The target is the ribosomal silencing factor RsfS from the Bacteroidota/Chlorobiota group.

Target sequence: MAGKKVRSASEMLATIVTEGIFEKKGEDVVTIDLRKMHNAVADFFVVCHAGSRAQVEAIADSVQMEVKKAVGHNVWKKEGFENAEWVLLDYVDVVVHIFQETARKYYRLEDLWADAEIRLCKPAPPAKKKTKKNASAEEV

Starting nanobody, numbered sequentially along the chain: QVQLVESGGGLVQAEGSLRLSCLVSGDFPNPAFMGWYRQAPGKQREFVARILTERITYYADSVRGRFTISKDNSKKTLYLQMGSLQPEDTAVYYCRLEPGGDYWGQGTQVTVSS

Here is the predicted structure of the unmutated complex.
Amino acid sequence: MAGKKVRSASEMLATIVTEGIFEKKGEDVVTIDLRKMHNAVADFFVVCHAGSRAQVEAIADSVQMEVKKAVGHNVWKKEGFENAEWVLLDYVDVVVHIFQETARKYYRLEDLWADAEIRLCKPAPPAKKKTKKNASAEEV
Amino acid sequence: QVQLVESGGGLVQAEGSLRLSCLVSGDFPNPAFMGWYRQAPGKQREFVARILTERITYYADSVRGRFTISKDNSKKTLYLQMGSLQPEDTAVYYCRLEPGGDYWGQGTQVTVSS
């Protein structure tokens, strides 16, 4: 009975999504865990914002590239690209919400899920640098 | 600005069905959560259902399996199909543009007789 450390596919997908968001400097990245909600049709929402239309689009592209690379999934449906104030990428178990900051403050999506667990995500630590013995032949 | 206008309410016998419509005037935001709420006399307004996309829908436990929310972006219309209606479903039903909005419709009365 070892459910204590096995990440579900949807948890892994949400993590991959956050990595794609951070690659293009998405801000205030949160996950909303919907799994305890009765009959929820997704396991997670991942929410972030950016400062411009161009950055919102860049984040959306980065997420799609990261998910495709990591697990080979295409987005099920995407919406909101016409004006990019709120872009939605539907991966079925995970739904990604990328806002311009003003739209995020206006819509207050997180408030609809006050009973859900909401977690602020932090970027992964940088990969460790190679030691000098690994960095170059200069050690010789 | 956005305006929301509900229609389709009325009097229906228990176990009957009704379909409510909510027409959105102005720009129809997409994506956006849209929802139905209801208020019975002397009670607080309560959540009924909400929809983000045709696949992403949510229901209050009291209506799950009996009500279906849908929307048609081309017609700028939100729907609530209500089946197996009971007297407890009697209320004024409101549509709402969620989240963050003060955009509510005027409400439409649904009365379920026994």

All structures and binding outcomes here are computational predictions, and none has been measured.

The first design, L52F+I56L, gives a large loss of predicted affinity against the starting nanobody, our initial reference. In CDR2, L52 rests against the target's W86 and L88, and I56 against its V41 and V95. The variant cannot be placed reliably on the target. Both edits keep hydrophobic character, so size or branching may be the problem.

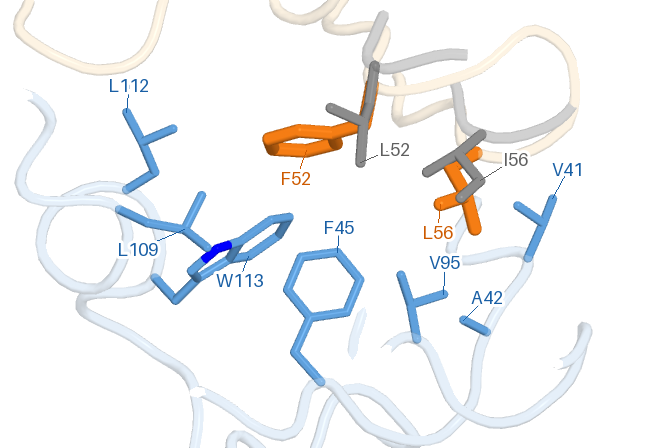
L52F+I56L near target F45, V95 and L109, with old side chains in gray, new ones in orange and target residues in blue. Only one of the repeated predictions is pictured each time, with dashes for its possible hydrogen bonds; the text counts only contacts that most of the models share.

The predicted effect of F33P+T57N is stronger binding. In CDR1, F33 lies against the target's F45, L109, L112 and W113, whereas the smaller proline meets W86, Y107 and L112. Binder L52 shifts onto target F45 and L109, and binder R50 gains a hydrogen bond to the target's L112 backbone. Position 57 only grazes target V41 either way. Removing the large ring may let the loops settle more closely, though neither edit is tested alone. This design becomes the reference.

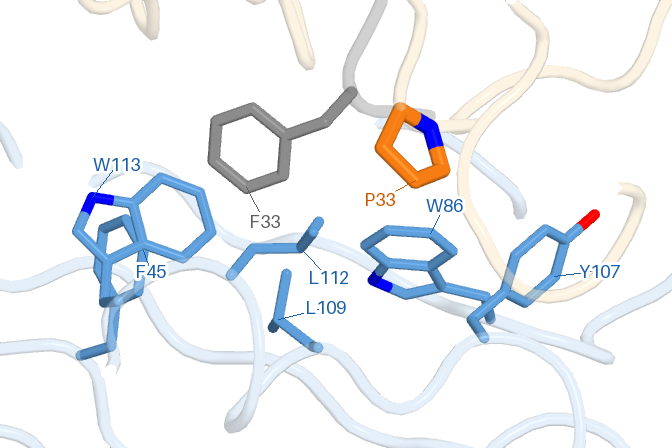
F33P with target F45, W86, Y107 and L112.

Introducing P31L+R55L sharply lowers predicted affinity. Binder P31 sits against target E79, W86 and L88. R55, in CDR2, forms a salt bridge with target D90, hydrogen-bonds to the V41 and V92 backbones, and leans on W76 and V92. Leucine can make none of those polar bonds, which may explain why no dependable pose emerges.

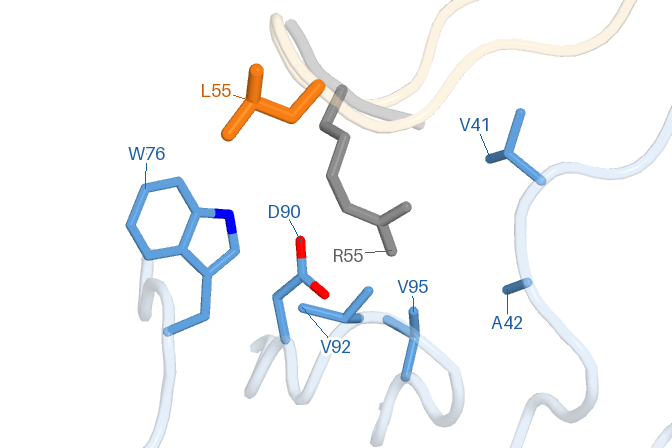
R55L with target V41, D90 and V92.

From what the model says, P33L+R55P greatly diminishes binding. The compact binder P33, which touches target W86, Y107 and L112, grows larger, while position 55 loses its charge and hydrogen bond donors. The resulting complex is too uncertain to read, and either edit could be responsible.

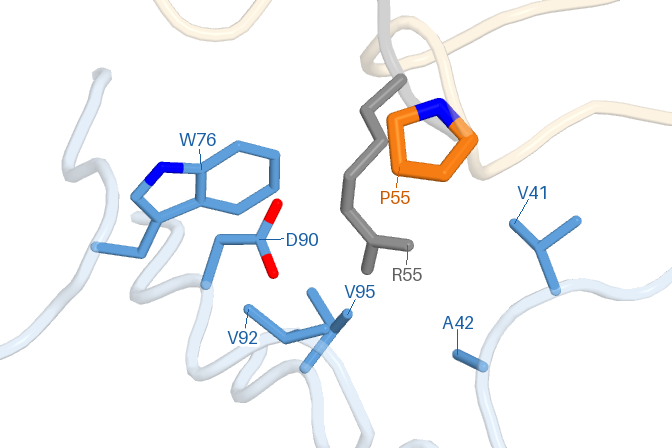
R55P with target V41, D90 and V92.

The P31S variant is predicted to underperform the reference. Serine keeps the contact with target W86 but gives up E79 and L88. Binder P33 and L52 lose contacts too, suggesting that the proline both covers a largely nonpolar patch and helps position the surrounding residues.

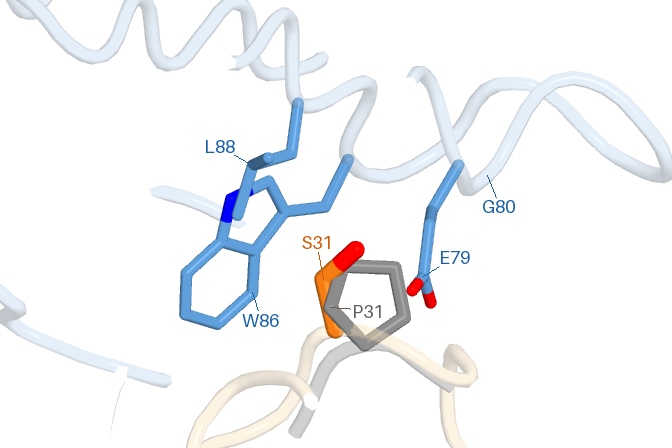
P31S with target E79, W86 and L88.

For P99A, the prediction is a gain in affinity. This CDR3 position trades a contact with target L112 for contacts with Y106 and Y107. A methyl group on a less constrained backbone probably fits better against these two rings. We carry P99A into the reference.

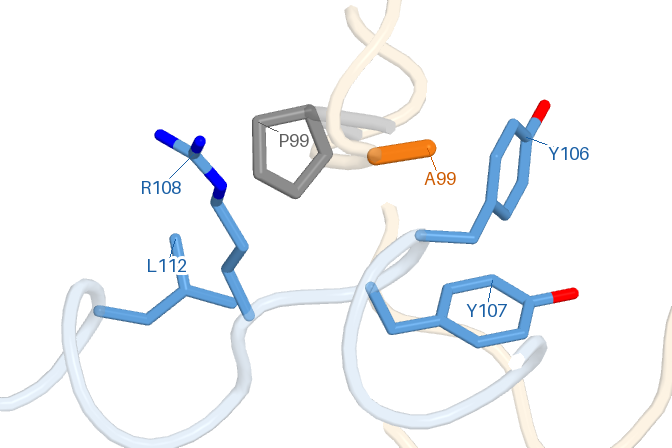
P99A with target Y106, Y107 and L112.

The expected effect of A32F+Y58I is much weaker binding. In CDR2, Y58 spans target M37, N39, A40 and W113 and hydrogen-bonds to the H38 backbone. Isoleucine keeps only N39 and W113, presumably for lack of reach and a hydroxyl. In CDR1, A32 brushes target W86 and Y107, but the larger phenylalanine finds no lasting partner.

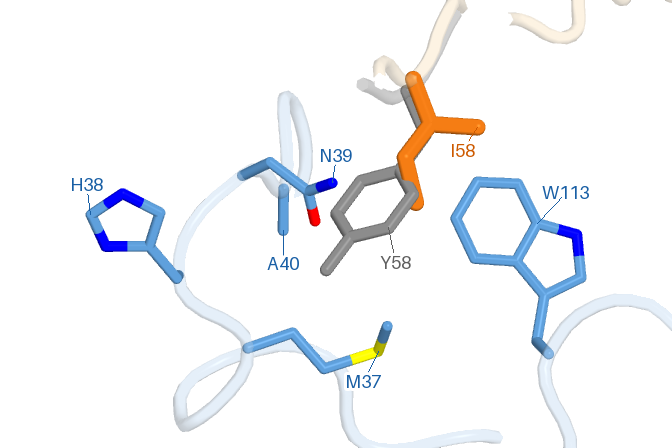
Y58I with target M37, H38, N39 and W113.

Introducing N30S+E98N raises predicted affinity. Position 30 in CDR1 still hydrogen-bonds to target E79, and position 98 in CDR3 still touches target L112, so the contacts do not explain the gain. Removing a charge beside a leucine might help, but the edits are not separated. Both join the reference.

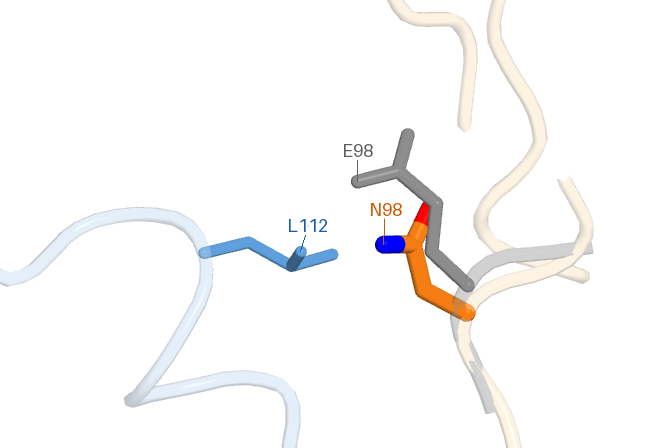
E98N with target L112.

According to the model, E54N+Y103L strongly diminishes binding. Binder E54 only skims target K77, and binder Y103 only skims target Y106. Neither replacement holds a steady contact. Such faint contacts hardly account for the loss, although E54 forms a salt bridge with K77 in the starting complex and its charge may still matter.

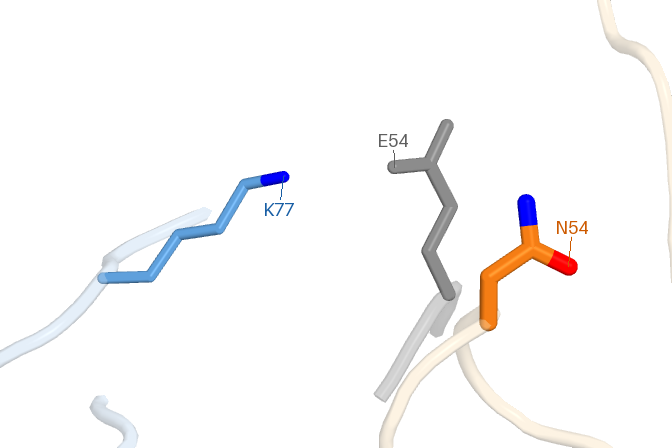
E54N with target K77.

The Y58F+A99S variant is expected to bind less well than the reference. Without its hydroxyl, the ring at 58 leaves target M37, N39 and A40 and lies against F45 and W113. Serine at 99 loses target Y106 and scarcely reaches Y107. New contacts, including a hydrogen bond from binder N98 to target Y106, apparently do not compensate, and binder R50 loses its bond to the target's L112 backbone.

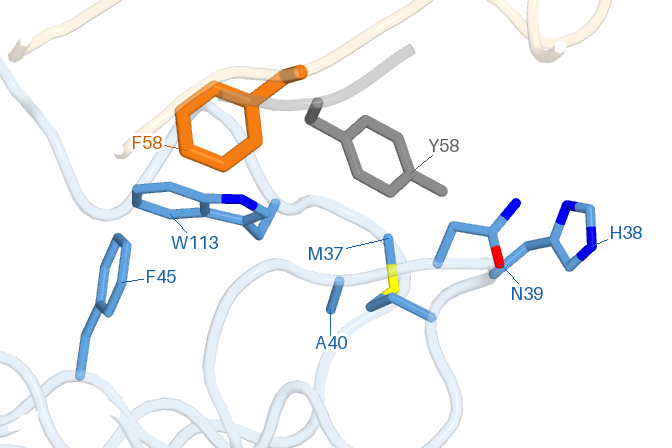
Y58F with target M37, N39, F45 and W113.

With I56P+G100L, predicted affinity falls steeply. Binder I56 covers target F45, L88 and V95, while G100 in CDR3 makes a backbone-to-backbone hydrogen bond with target Y106. The variant has no convincing pose. Proline could distort CDR2, and leucine could crowd the close approach that glycine allows.

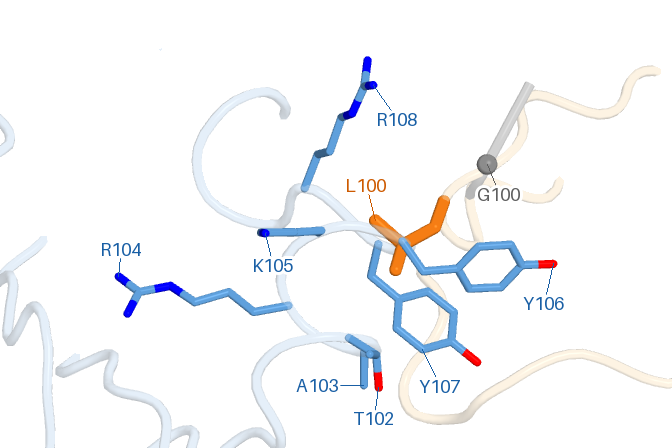
G100L near target Y106 and Y107, with the variant laid onto the earlier design's pose.

The computed effect of P29L+N98L is far weaker binding. In CDR1, P29 rests on target Y107, whereas leucine only brushes N83. Position 98 moves from target L112 to Y106 and Y107, and binder Y58 and Y59 lose their hold on target N39. The added hydrophobic contacts seem to come at the cost of the wider fit.

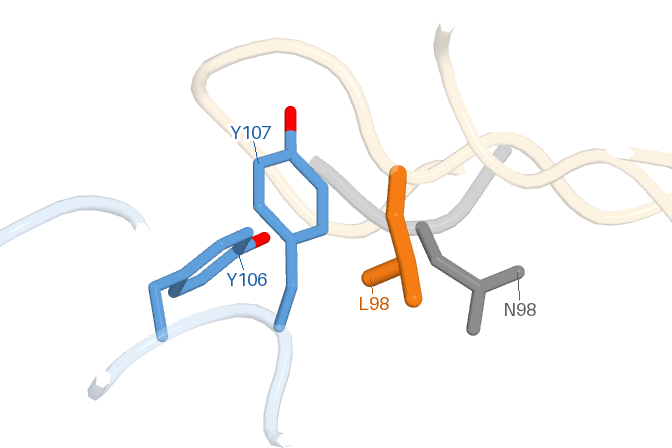
N98L with target Y106 and Y107, the old binder laid onto the new pose.

Introducing A99V greatly lowers predicted affinity. Valine loses target Y106 and makes only slight contact with Y107, and binder L52, Y58 and D61 lose contacts elsewhere. Alanine is predicted to outdo both proline and valine in single edits, which suggests that this site has room for little more than a methyl group.

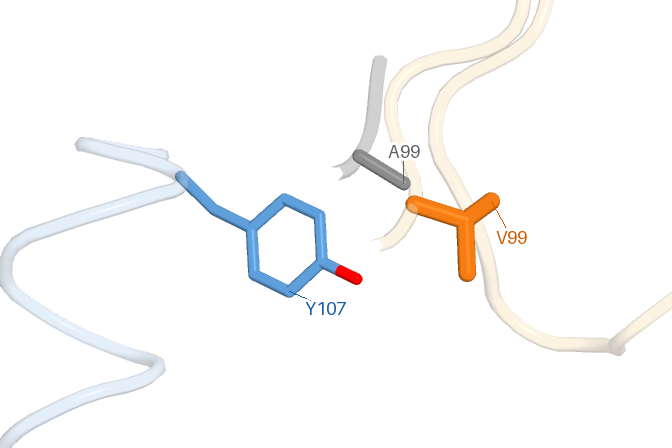
A99V with target Y107, the old binder laid onto the new pose.

The model indicates that P31K+R50Y markedly diminishes binding. Lysine leaves the target's E79, W86 and L88 for F81, and binder S30 loses its hydrogen bond to E79. Tyrosine at 50, in CDR2, touches target L112 and W113 but lacks arginine's bond to the L112 backbone. Either disruption could contribute.

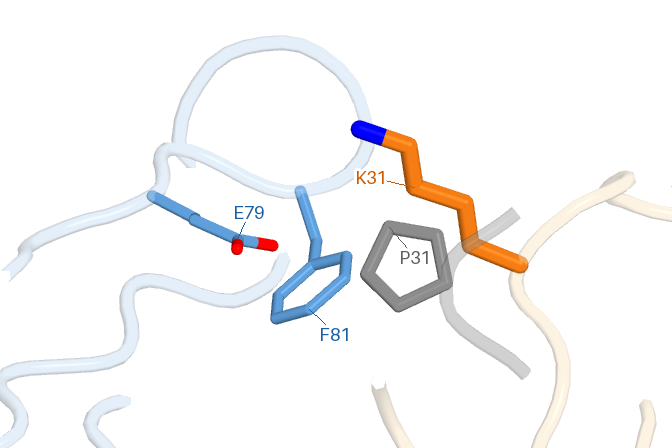
P31K with target E79 and F81, the old binder laid onto the new pose.

The R55L+G100A variant is predicted to fall far short of the reference. It removes the arginine that binds target D90 and adds a methyl where the binder's backbone meets target Y106. No reliable pose results. This echoes earlier designs at both positions, without isolating either.

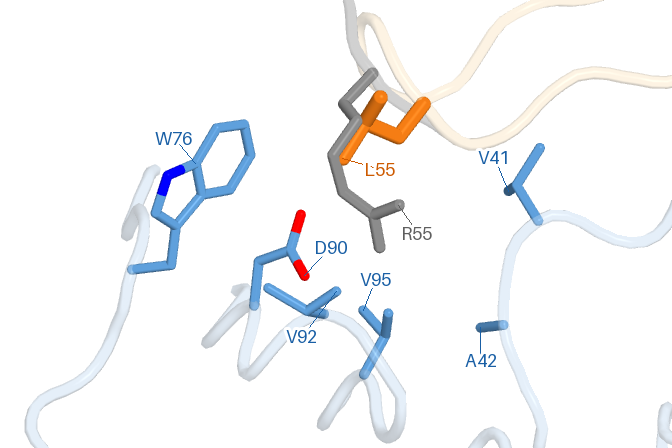
R55L with target V41, D90 and V92.

For P29S, the result is a large predicted loss of affinity. Like leucine before it, serine leaves target Y107 and merely grazes N83, and binder Y59 loses its backbone hydrogen bond to target N39. Since a small polar residue and a larger nonpolar one behave alike, proline's ring and its constraint on the loop are probably what count.

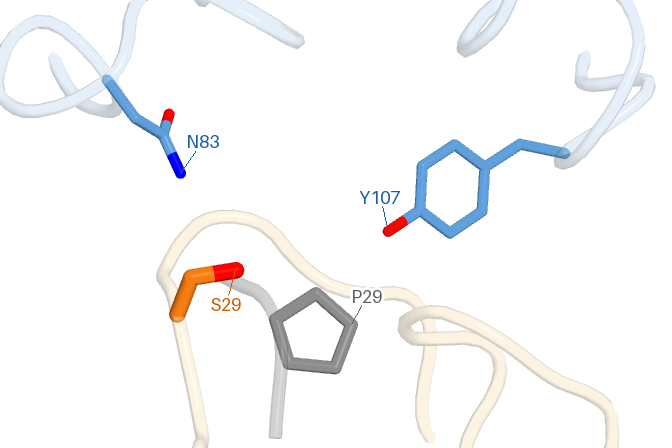
P29S with target N83 and Y107.

The predicted effect of R50H+R55I is much weaker binding, and the binder's placement becomes uncertain. Histidine may be too short to reach the target's L112 backbone, and isoleucine cannot form a salt bridge with target D90 or hydrogen-bond through its side chain to V41 and V92.

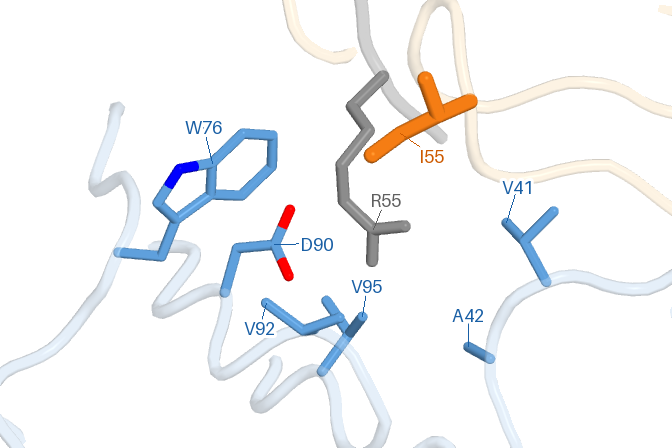
R55I with target V41, D90 and V92.

The best design overall is therefore the reference carrying N30S+F33P+T57N+E98N+P99A. It has a confidently modelled interface and is predicted to bind far better than the starting nanobody.

Final sequence: QVQLVESGGGLVQAEGSLRLSCLVSGDFPSPAPMGWYRQAPGKQREFVARILTERINYYADSVRGRFTISKDNSKKTLYLQMGSLQPEDTAVYYCRLNAGGDYWGQGTQVTVSS

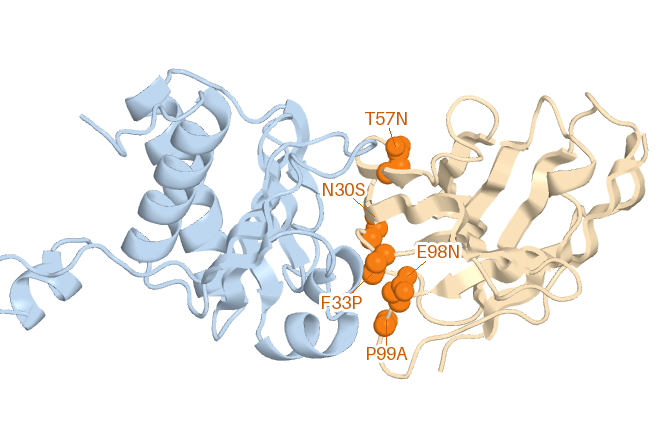
The final complex, with the target in pale blue, the binder in pale orange and side chains that differ from the start as orange spheres.

The predictions favor compact residues in CDR1 and CDR3. Binder prolines at 29, 31 and 33 fit against the target's W86, L88, Y107 and L112, with S30 bonding to target E79. Binder N98 sits beside target L112, while A99 and G100 bring the loop close to target Y106 and Y107. Single edits support P29, P31 and A99 most directly.

In CDR2, the predictions favor aliphatic L52 and I56 on the hydrophobic surface around target F45, flanked by longer side chains that make polar bonds. Binder R55 engages target D90 and the V41 and V92 backbones, and R50 reaches the target's L112 backbone. Binder Y58 bridges the target's M37 to A40 loop and W113, with Y59, D61 and R64 also holding that loop. The side-chain preferences in CDR2 rest on paired edits and are less certain.

On these predictions, avoid replacing the CDR1 prolines, adding bulk at binder positions 99 or 100, removing the hydroxyl at 58, or trading either CDR2 arginine for an uncharged side chain.